Student: A tryptophan sits in a loop of this Luffa acutangula lectin, facing a 63-residue helical minibinder.

The target is: GELVGGEVKVGHNLEAILKGLDVDVYSVPSFIKLYDQVTAGIFLNNRTKRYWFDKNAESNCFMLYARDLLITWSQDKRYWRWNPFQEHGNTLEVAELIDVCWLNIVGNIETSVLSPGISYEAAFEVMLTNSASGWRIPVDVKLKMPDGSEQESQVNLQDKPRGVWFFISVGHFKISVGETIGNIEFSIVQHQEAKRGLLVKGLVIQPKQ

The starting binder is: SREALREELRALLRELQAVIDDPAISPASRRFKQGLYKQMAPIAEDGNAQDLRESIQIAREVL

Backbone model:
Amino acid sequence: GELVGGEVKVGHNLEAILKGLDVDVYSVPSFIKLYDQVTAGIFLNNRTKRYWFDKNAESNCFMLYARDLLITWSQDKRYWRWNPFQEHGNTLEVAELIDVCWLNIVGNIETSVLSPGISYEAAFEVMLTNSASGWRIPVDVKLKMPDGSEQESQVNLQDKPRGVWFFISVGHFKISVGETIGNIEFSIVQHQEAKRGLLVKGLVIQPKQ
Amino acid sequence: SREALREELRALLRELQAVIDDPAISPASRRFKQGLYKQMAPIAEDGNAQDLRESIQIAREVL
């Protein structure tokens, strides 16, 4: 087989992405293997974020786990509980909502780590427990681009199945070639009734298909 | 300081209580603000700096 045939295909801005590499994570491959095999996925930022390169879409993909999200009062055990779960051979943490009126969950990503020219979708991965309550008023989901443009919609969670993980789509966006550098913000917000029984795994950012 | 943040949040919570007690407030708004007060009051006593700053911002937003 061809060892070197022109340019090696790696994700956009891989060097900056690798600065978040969690060197504690199990048997992380050598640097050479890391560059060659990022399609299997690597953990970053103390296992709070996962990166992988989608060879078919030629694009960077991310999962921002709950510890990488900004969740109002998430360190207060009166309002949130952190539960272990197993994924990709690791013990990670999901956030369980105990009881709040002020539901506010925010994820952020810099455009510089995303692939130019790729149409992306973003979605929160969540579950409602069998005892979930307070979801009769829809939650607001919003995507805010660096230029200030926004996508906003409402999602009714009352009728979603319990005990299974599902996705709440936040929106779709594209990073222009020659891009404006900046932050993209994704949020789930509901500031009305007392709510309980939402589990938050994270926010996935990947090519739209 | 953290104690200065606690004093600021306590002052805002006193203002929030006054809004809750105003007979002109709608029942829905009163119920929401009462719930928020109950969640922020313990933070004013034992919250870390991040939770205190965030709660101060929230209190100012809803007042």

How do they meet?

Tutor: That tryptophan, the target's Trp73, lies against the binder's second and third helices, as does the target's strand residue Trp102. All structures and outcomes here are computed, not measured. Each variant is compared with the reference, the best binder so far.

Student: What happens when the binder carries glutamate 8 to glutamine, lysine 38 to arginine and glutamate 61 to serine?

Tutor: Predicted binding improves, making this the reference. Before and after, binder position 8 has no lasting contact, while 38 and 61 only graze the target's Tyr79 and Trp102. The contacts don't explain the gain.

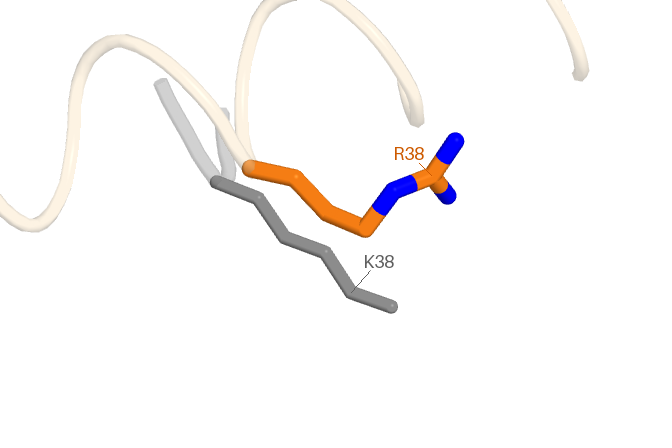
Lysine 38 to arginine, with the old side chain gray and the new orange; target residues, blue in close-ups, are too distant to appear. Dashes in these pictures mark polar contacts in a single prediction; some don't hold up in repeat predictions, and the text doesn't count them.

Student: Would asparagine 48 to serine, aspartate 51 to methionine and glutamate 54 to leucine hurt the binder's grip?

Tutor: Yes, predicted binding weakens greatly. In helix 3, Met51 spreads over more of the target's Trp73 loop, but Ser48 and Leu54 lose hydrogen bonds to the target's Gln75 and Thr72. Those losses may outweigh the added packing.

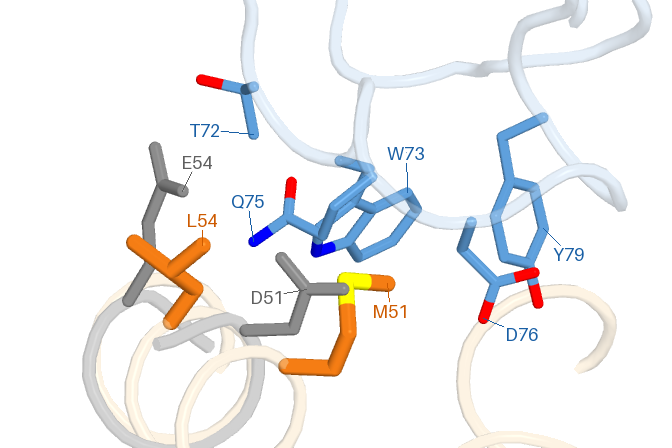
Aspartate 51 to methionine and glutamate 54 to leucine, beside target Thr72, Trp73 and Asp76.

Student: Up, down or flat for glycine 35 to valine, aspartate 46 to asparagine, glutamate 54 to threonine and isoleucine 58 to valine?

Tutor: Sharply down in the prediction, with no reliable placement. The reference's Asp46 forms a salt bridge with the target's Arg78, and its Ile58 touches both target tryptophans. Neutralizing one and shortening the other could contribute.

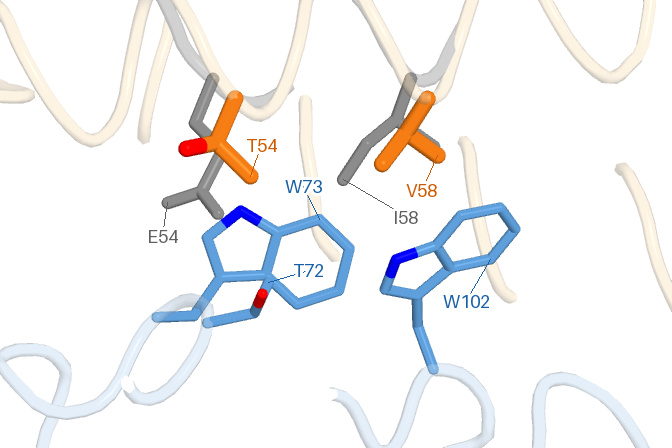
Isoleucine 58 to valine and glutamate 54 to threonine, beside target Thr72, Trp73 and Trp102.

Student: Arginine 31 to glutamine, glutamine 39 to isoleucine and proline 42 to histidine: keep or toss?

Tutor: Toss; modelled binding is much worse, and the placement uncertain. From helix 2, the reference's Gln39 hydrogen-bonds to the target backbone at Asp99 and Cys101, which isoleucine's side chain cannot do. Replacing Pro42, which rests on the target's Arg78, may also matter.

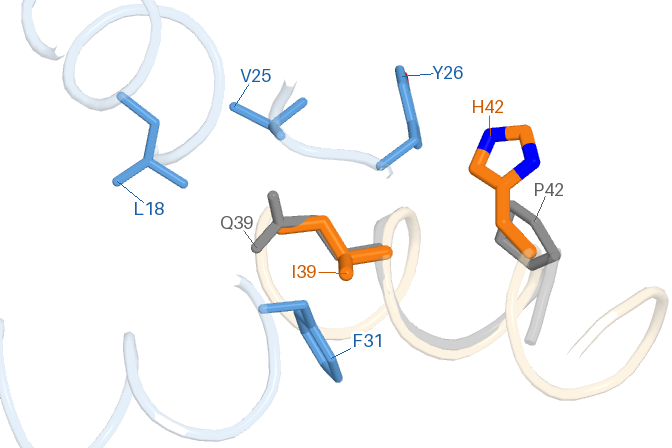
Overlay of glutamine 39 to isoleucine and proline 42 to histidine, with target Tyr26 and Phe31.

Student: What comes of phenylalanine 32 to tyrosine, leucine 36 to phenylalanine, aspartate 46 to glutamate and serine 55 to valine?

Tutor: Predicted binding deteriorates badly, leaving no trustworthy arrangement. Larger side chains at binder positions 32 and 36 may crowd the target's Trp102, and valine cannot reproduce Ser55's hydrogen bond to the target's Trp73.

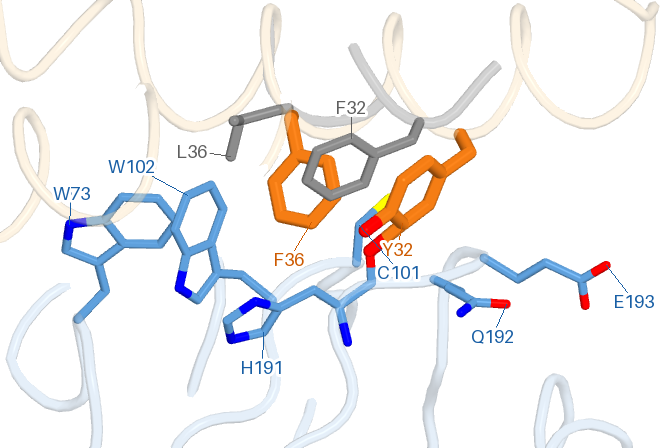
Phenylalanine 32 to tyrosine and leucine 36 to phenylalanine, beside target Trp102 and His191.

Student: Would glutamine 8 to glutamate, glutamine 34 to arginine and asparagine 48 to threonine hurt?

Tutor: Yes, binding is expected to weaken. Binder positions 8 and 34 have no stable contacts either way. Loop position 48 loses its hydrogen bond to the target's Gln75, though that loss is not isolated as the cause.

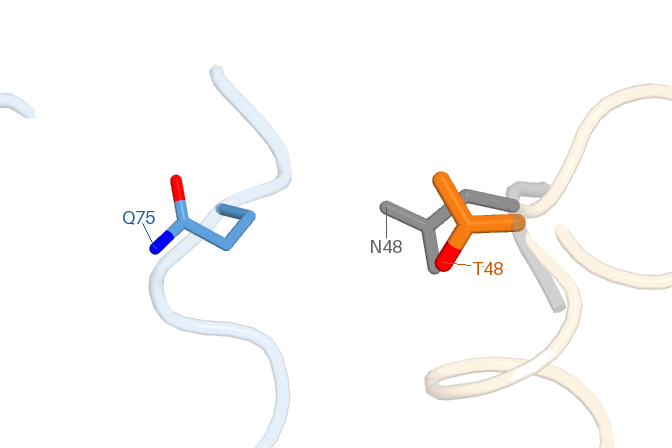
Asparagine 48 to threonine, beside target Gln75.

Student: Up, down or flat for phenylalanine 32 to serine, glycine 35 to serine and isoleucine 58 to methionine?

Tutor: Far down, as modelled. The binder's Phe32 lies against the target's Trp102, His191 and Gln192. Serine hydrogen-bonds to the backbone of the latter two but abandons the tryptophan. Ser35 and Met58 add contact with the target's Cys101 and Thr72, apparently too little to replace an aromatic ring, and binder bonds to the target's Thr72 and Gln75 also vanish.

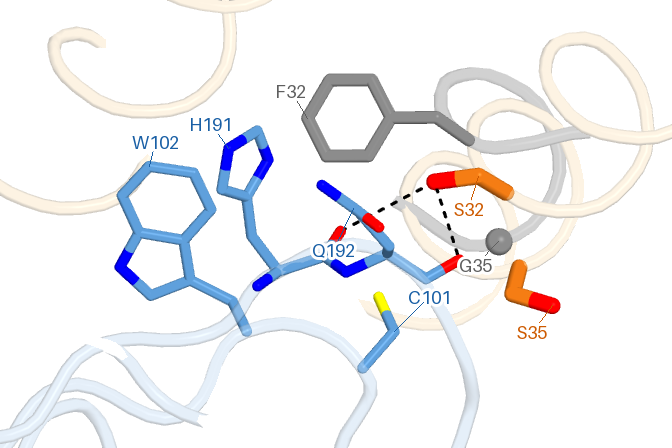
Phenylalanine 32 to serine and glycine 35 to serine, beside target Cys101, Trp102 and Gln192.

Student: Arginine 38 to tyrosine, glutamine 39 to tryptophan and glutamate 54 to arginine: keep or toss?

Tutor: Toss; computed binding falls steeply, with no dependable docking. Tryptophan may be too bulky for Gln39's place against the target's Trp73 and Tyr79, and Arg54 reverses a charge beside the target's Thr72.

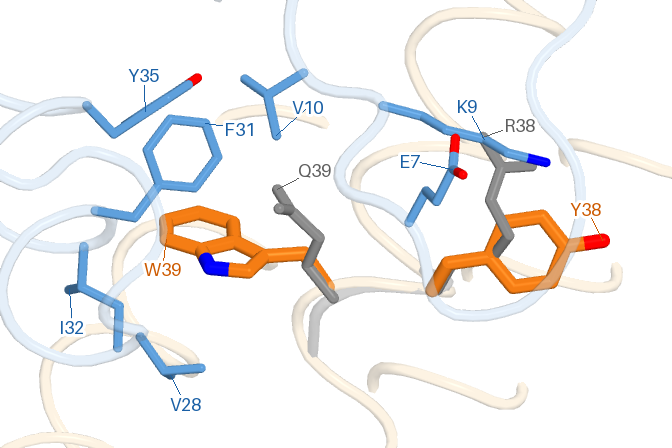
Overlay of glutamine 39 to tryptophan and arginine 38 to tyrosine, with target Phe31 and Tyr35.

Student: What happens with glutamine 39 to asparagine, asparagine 48 to threonine and aspartate 51 to leucine?

Tutor: Predicted binding improves, and this becomes the reference. Leu51 packs against the target's Trp73 and Asp76, plausibly relieving repulsion between two aspartates. Asn39 retains an amide and the bond to the target's Cys101 backbone, though not to Asp99. Thr48 only brushes the target's Gln75, but the binder's Gln50 now bonds there, while its Glu54 switches from the target's Thr72 to the Trp73 backbone. Methionine also removes the charge at 51, yet its variant fares badly, so the accompanying replacements or side-chain shape probably matter.

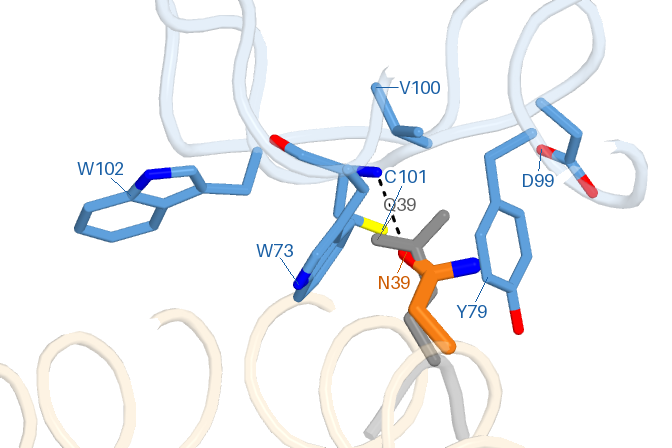
Glutamine 39 to asparagine, beside target Trp73, Tyr79 and Cys101.

Student: Would alanine 28 to glutamate, glycine 35 to methionine, asparagine 39 to glutamine and serine 61 to alanine loosen the grip?

Tutor: No, predicted binding improves slightly, giving a new reference. Met35 reaches the target's Cys101 and Ala194, where glycine offers no side chain, and Gln39 regains the bond to the target's Asp99 backbone. Either could help; binder positions 28 and 61 still make little or no contact.

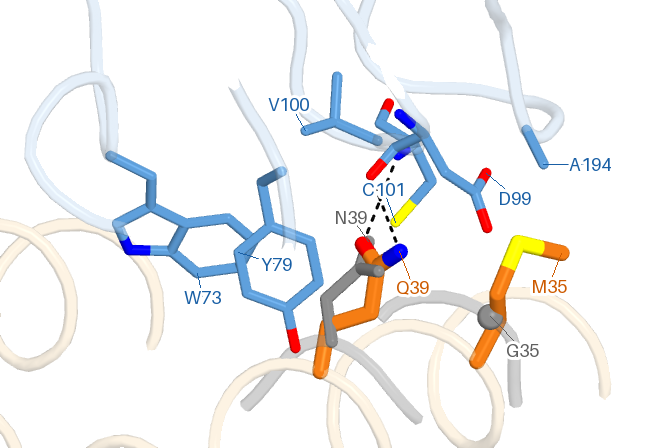
Asparagine 39 to glutamine and glycine 35 to methionine, beside target Asp99, Cys101 and Ala194.

Student: Up, down or flat for glutamine 39 to phenylalanine, isoleucine 43 to tyrosine and glutamate 54 to phenylalanine?

Tutor: Steeply down, by prediction, without a credible placement. All three original residues touch the target's Trp73, so the rings may overcrowd it while sacrificing hydrogen bonds.

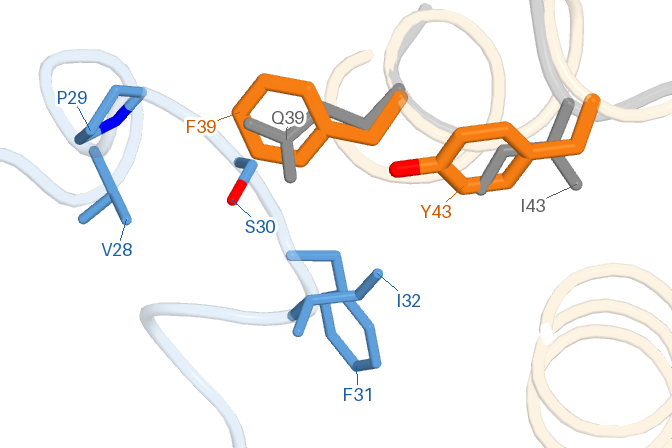
Overlay of glutamine 39 to phenylalanine and isoleucine 43 to tyrosine, with target Pro29 and Phe31.

Student: Keep or toss arginine 38 to methionine, glutamine 39 to valine, proline 42 to tryptophan and glutamate 54 to glutamine?

Tutor: Toss; expected binding is far poorer, and the new contacts are uncertain. Valine lacks the amide that reaches the target backbone, and tryptophan may not fit proline's spot against the target's Arg78.

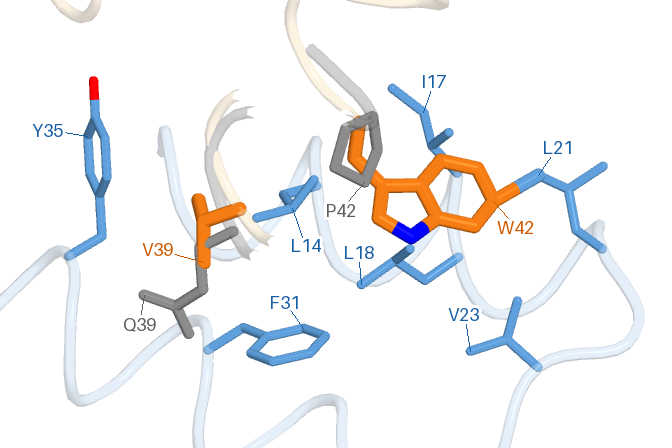
Overlay of glutamine 39 to valine and proline 42 to tryptophan, with target Leu18 and Phe31.

Student: What follows from glutamine 39 to leucine, leucine 51 to isoleucine and serine 55 to phenylalanine?

Tutor: Modelled binding deteriorates. The binder moves from the target's Trp73 to a patch around its Phe31, Leu34 and Tyr35. Trading two hydrogen-bonding side chains for greasy ones may favor that hydrophobic surface.

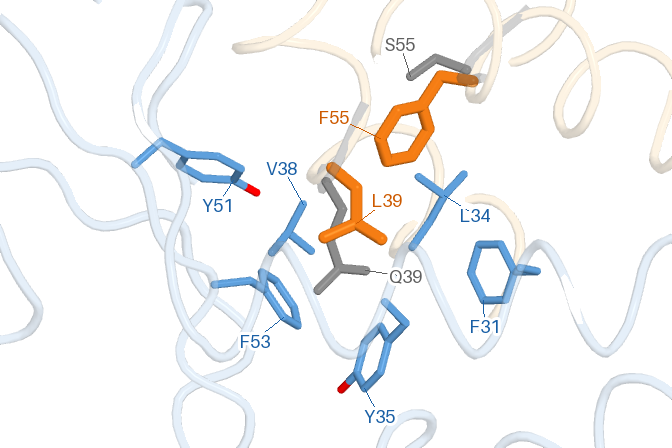
Overlay of glutamine 39 to leucine and serine 55 to phenylalanine, with target Phe31, Leu34 and Tyr35.

Student: Would glutamate 3 to methionine, alanine 4 to serine, arginine 31 to glutamate and threonine 48 to serine hurt?

Tutor: No, predicted binding holds about steady, and the reference stays. The first three positions make no persistent contact, and serine, with a hydroxyl like threonine's, preserves the hydrogen bond this reference makes to the target's Gln75.

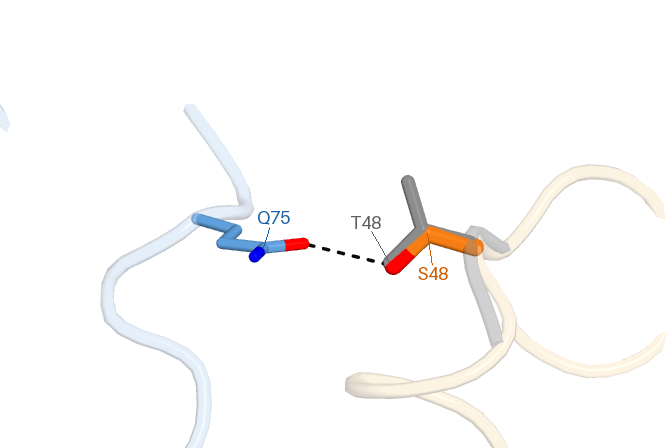
Threonine 48 to serine, beside target Gln75.

Student: Up, down or flat for phenylalanine 32 to glutamine, leucine 51 to asparagine and serine 55 to phenylalanine?

Tutor: Down heavily, as computed, with no convincing docking. Polar residues replace hydrophobic partners of the target's Trp102 and Trp73, while a ring replaces the hydroxyl bonded to Trp73. Both tryptophan contacts probably suffer.

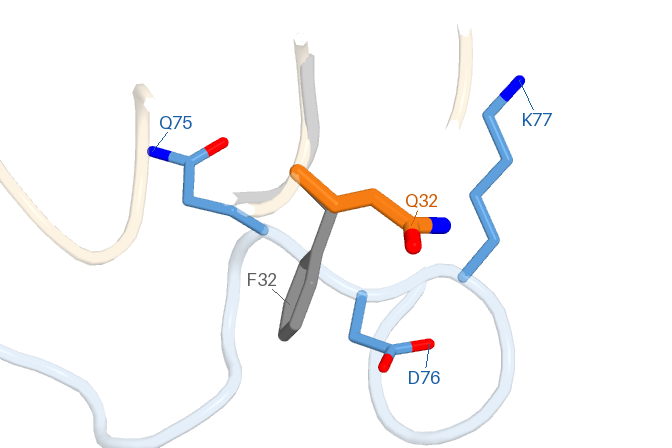
Overlay of phenylalanine 32 to glutamine, with target Gln75, Asp76 and Lys77.

Student: Leucine 36 to phenylalanine, glutamine 39 to leucine, glutamate 54 to isoleucine and isoleucine 58 to methionine: keep or toss?

Tutor: Toss; predicted binding worsens greatly. The binder again leaves the tryptophans, putting Phe36 and Met58 on the target's Phe31, and Leu39 on its Tyr35 and Phe53. The lost polar side chains may be what specifies the original site.

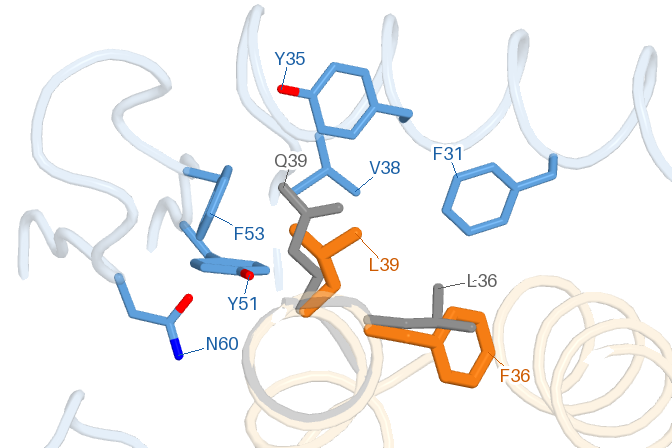
Overlay of glutamine 39 to leucine and leucine 36 to phenylalanine, with target Phe31, Tyr35 and Phe53.

Student: What happens with glutamine 39 to tyrosine, threonine 48 to serine and glutamate 54 to leucine?

Tutor: Binding is predicted to deteriorate severely, with no secure placement. Ser48 is tolerated in another variant, so suspicion falls on losing Gln39 and Glu54, which both hydrogen-bond to the target backbone.

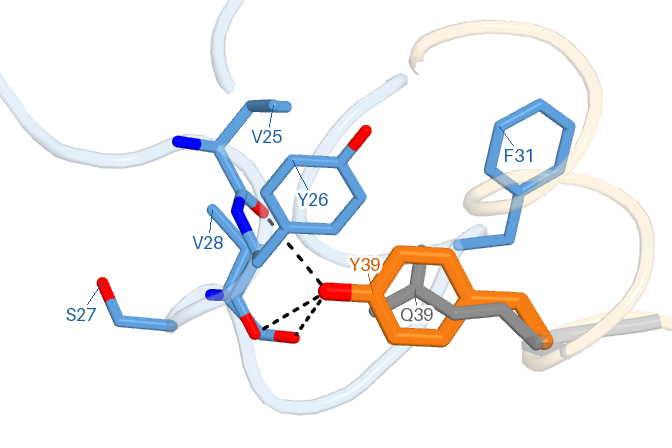
Overlay of glutamine 39 to tyrosine, with target Tyr26 and Phe31.

Student: Would methionine 35 to glutamate, leucine 36 to alanine and tyrosine 37 to histidine hurt?

Tutor: Yes, modelled binding weakens a great deal. Glu35 brings negative charge beside the target's Asp99, Gln39 loses its bond to that residue's backbone, and Ala36 scarcely reaches the target's Cys101. Binder position 37 stays off the interface. Repulsion and thinner packing probably outweigh a new salt bridge from the binder's Arg38 to that aspartate.

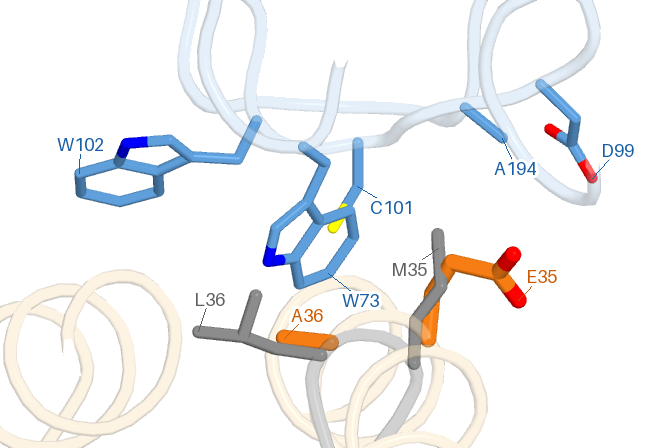
Methionine 35 to glutamate and leucine 36 to alanine, beside target Asp99, Cys101 and Ala194.

Student: Which design is best overall?

Tutor: The variant that introduces Met35, with a confidently modelled interface and far better predicted binding than the start. It differs from the start by Gln8, Glu28, Met35, Arg38, Thr48, Leu51 and Ala61.

Its sequence is: SREALREQLRALLRELQAVIDDPAISPESRRFKQMLYRQMAPIAEDGTAQLLRESIQIARAVL

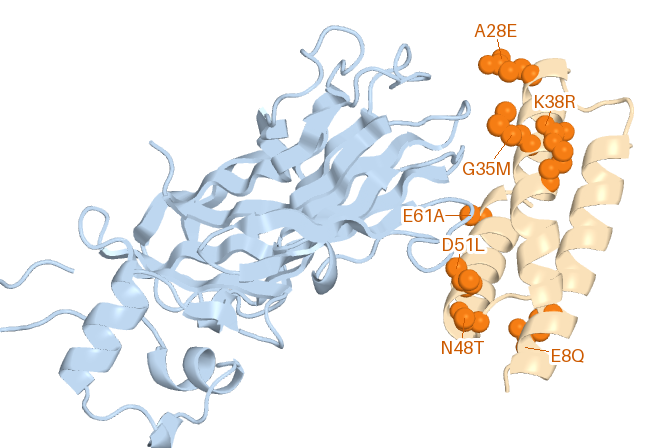
The final complex, with the target pale blue, the binder pale orange and side chains differing from the start as orange spheres.

Student: What does this target want from a binder?

Tutor: The predictions favor hydrophobic cover for its two tryptophans, positioned by hydrogen bonds, though grouped replacements make each residue's role an inference. On binder helix 2, that means aromatic Phe32 against the target's Trp102, nonpolar Met35 and Leu36 over its Cys101, Met40 and Ile43 on its Trp73, and acidic Asp46 by its Arg78. Binder position 39 suits an amide that reaches the target backbone; every variant lacking one fares worse.

On helix 3, they favor Leu51, Ile58 and Val62 against the tryptophans, with Glu54 and small Ser55 hydrogen-bonding to the target's Trp73, and polar residues at binder positions 48 and 50 meeting its Gln75. They disfavor negative charge beside the target's Asp76 or Asp99, trimming the hydrophobic contacts, and greasy or bulky replacements at binder positions 39, 54 and 55.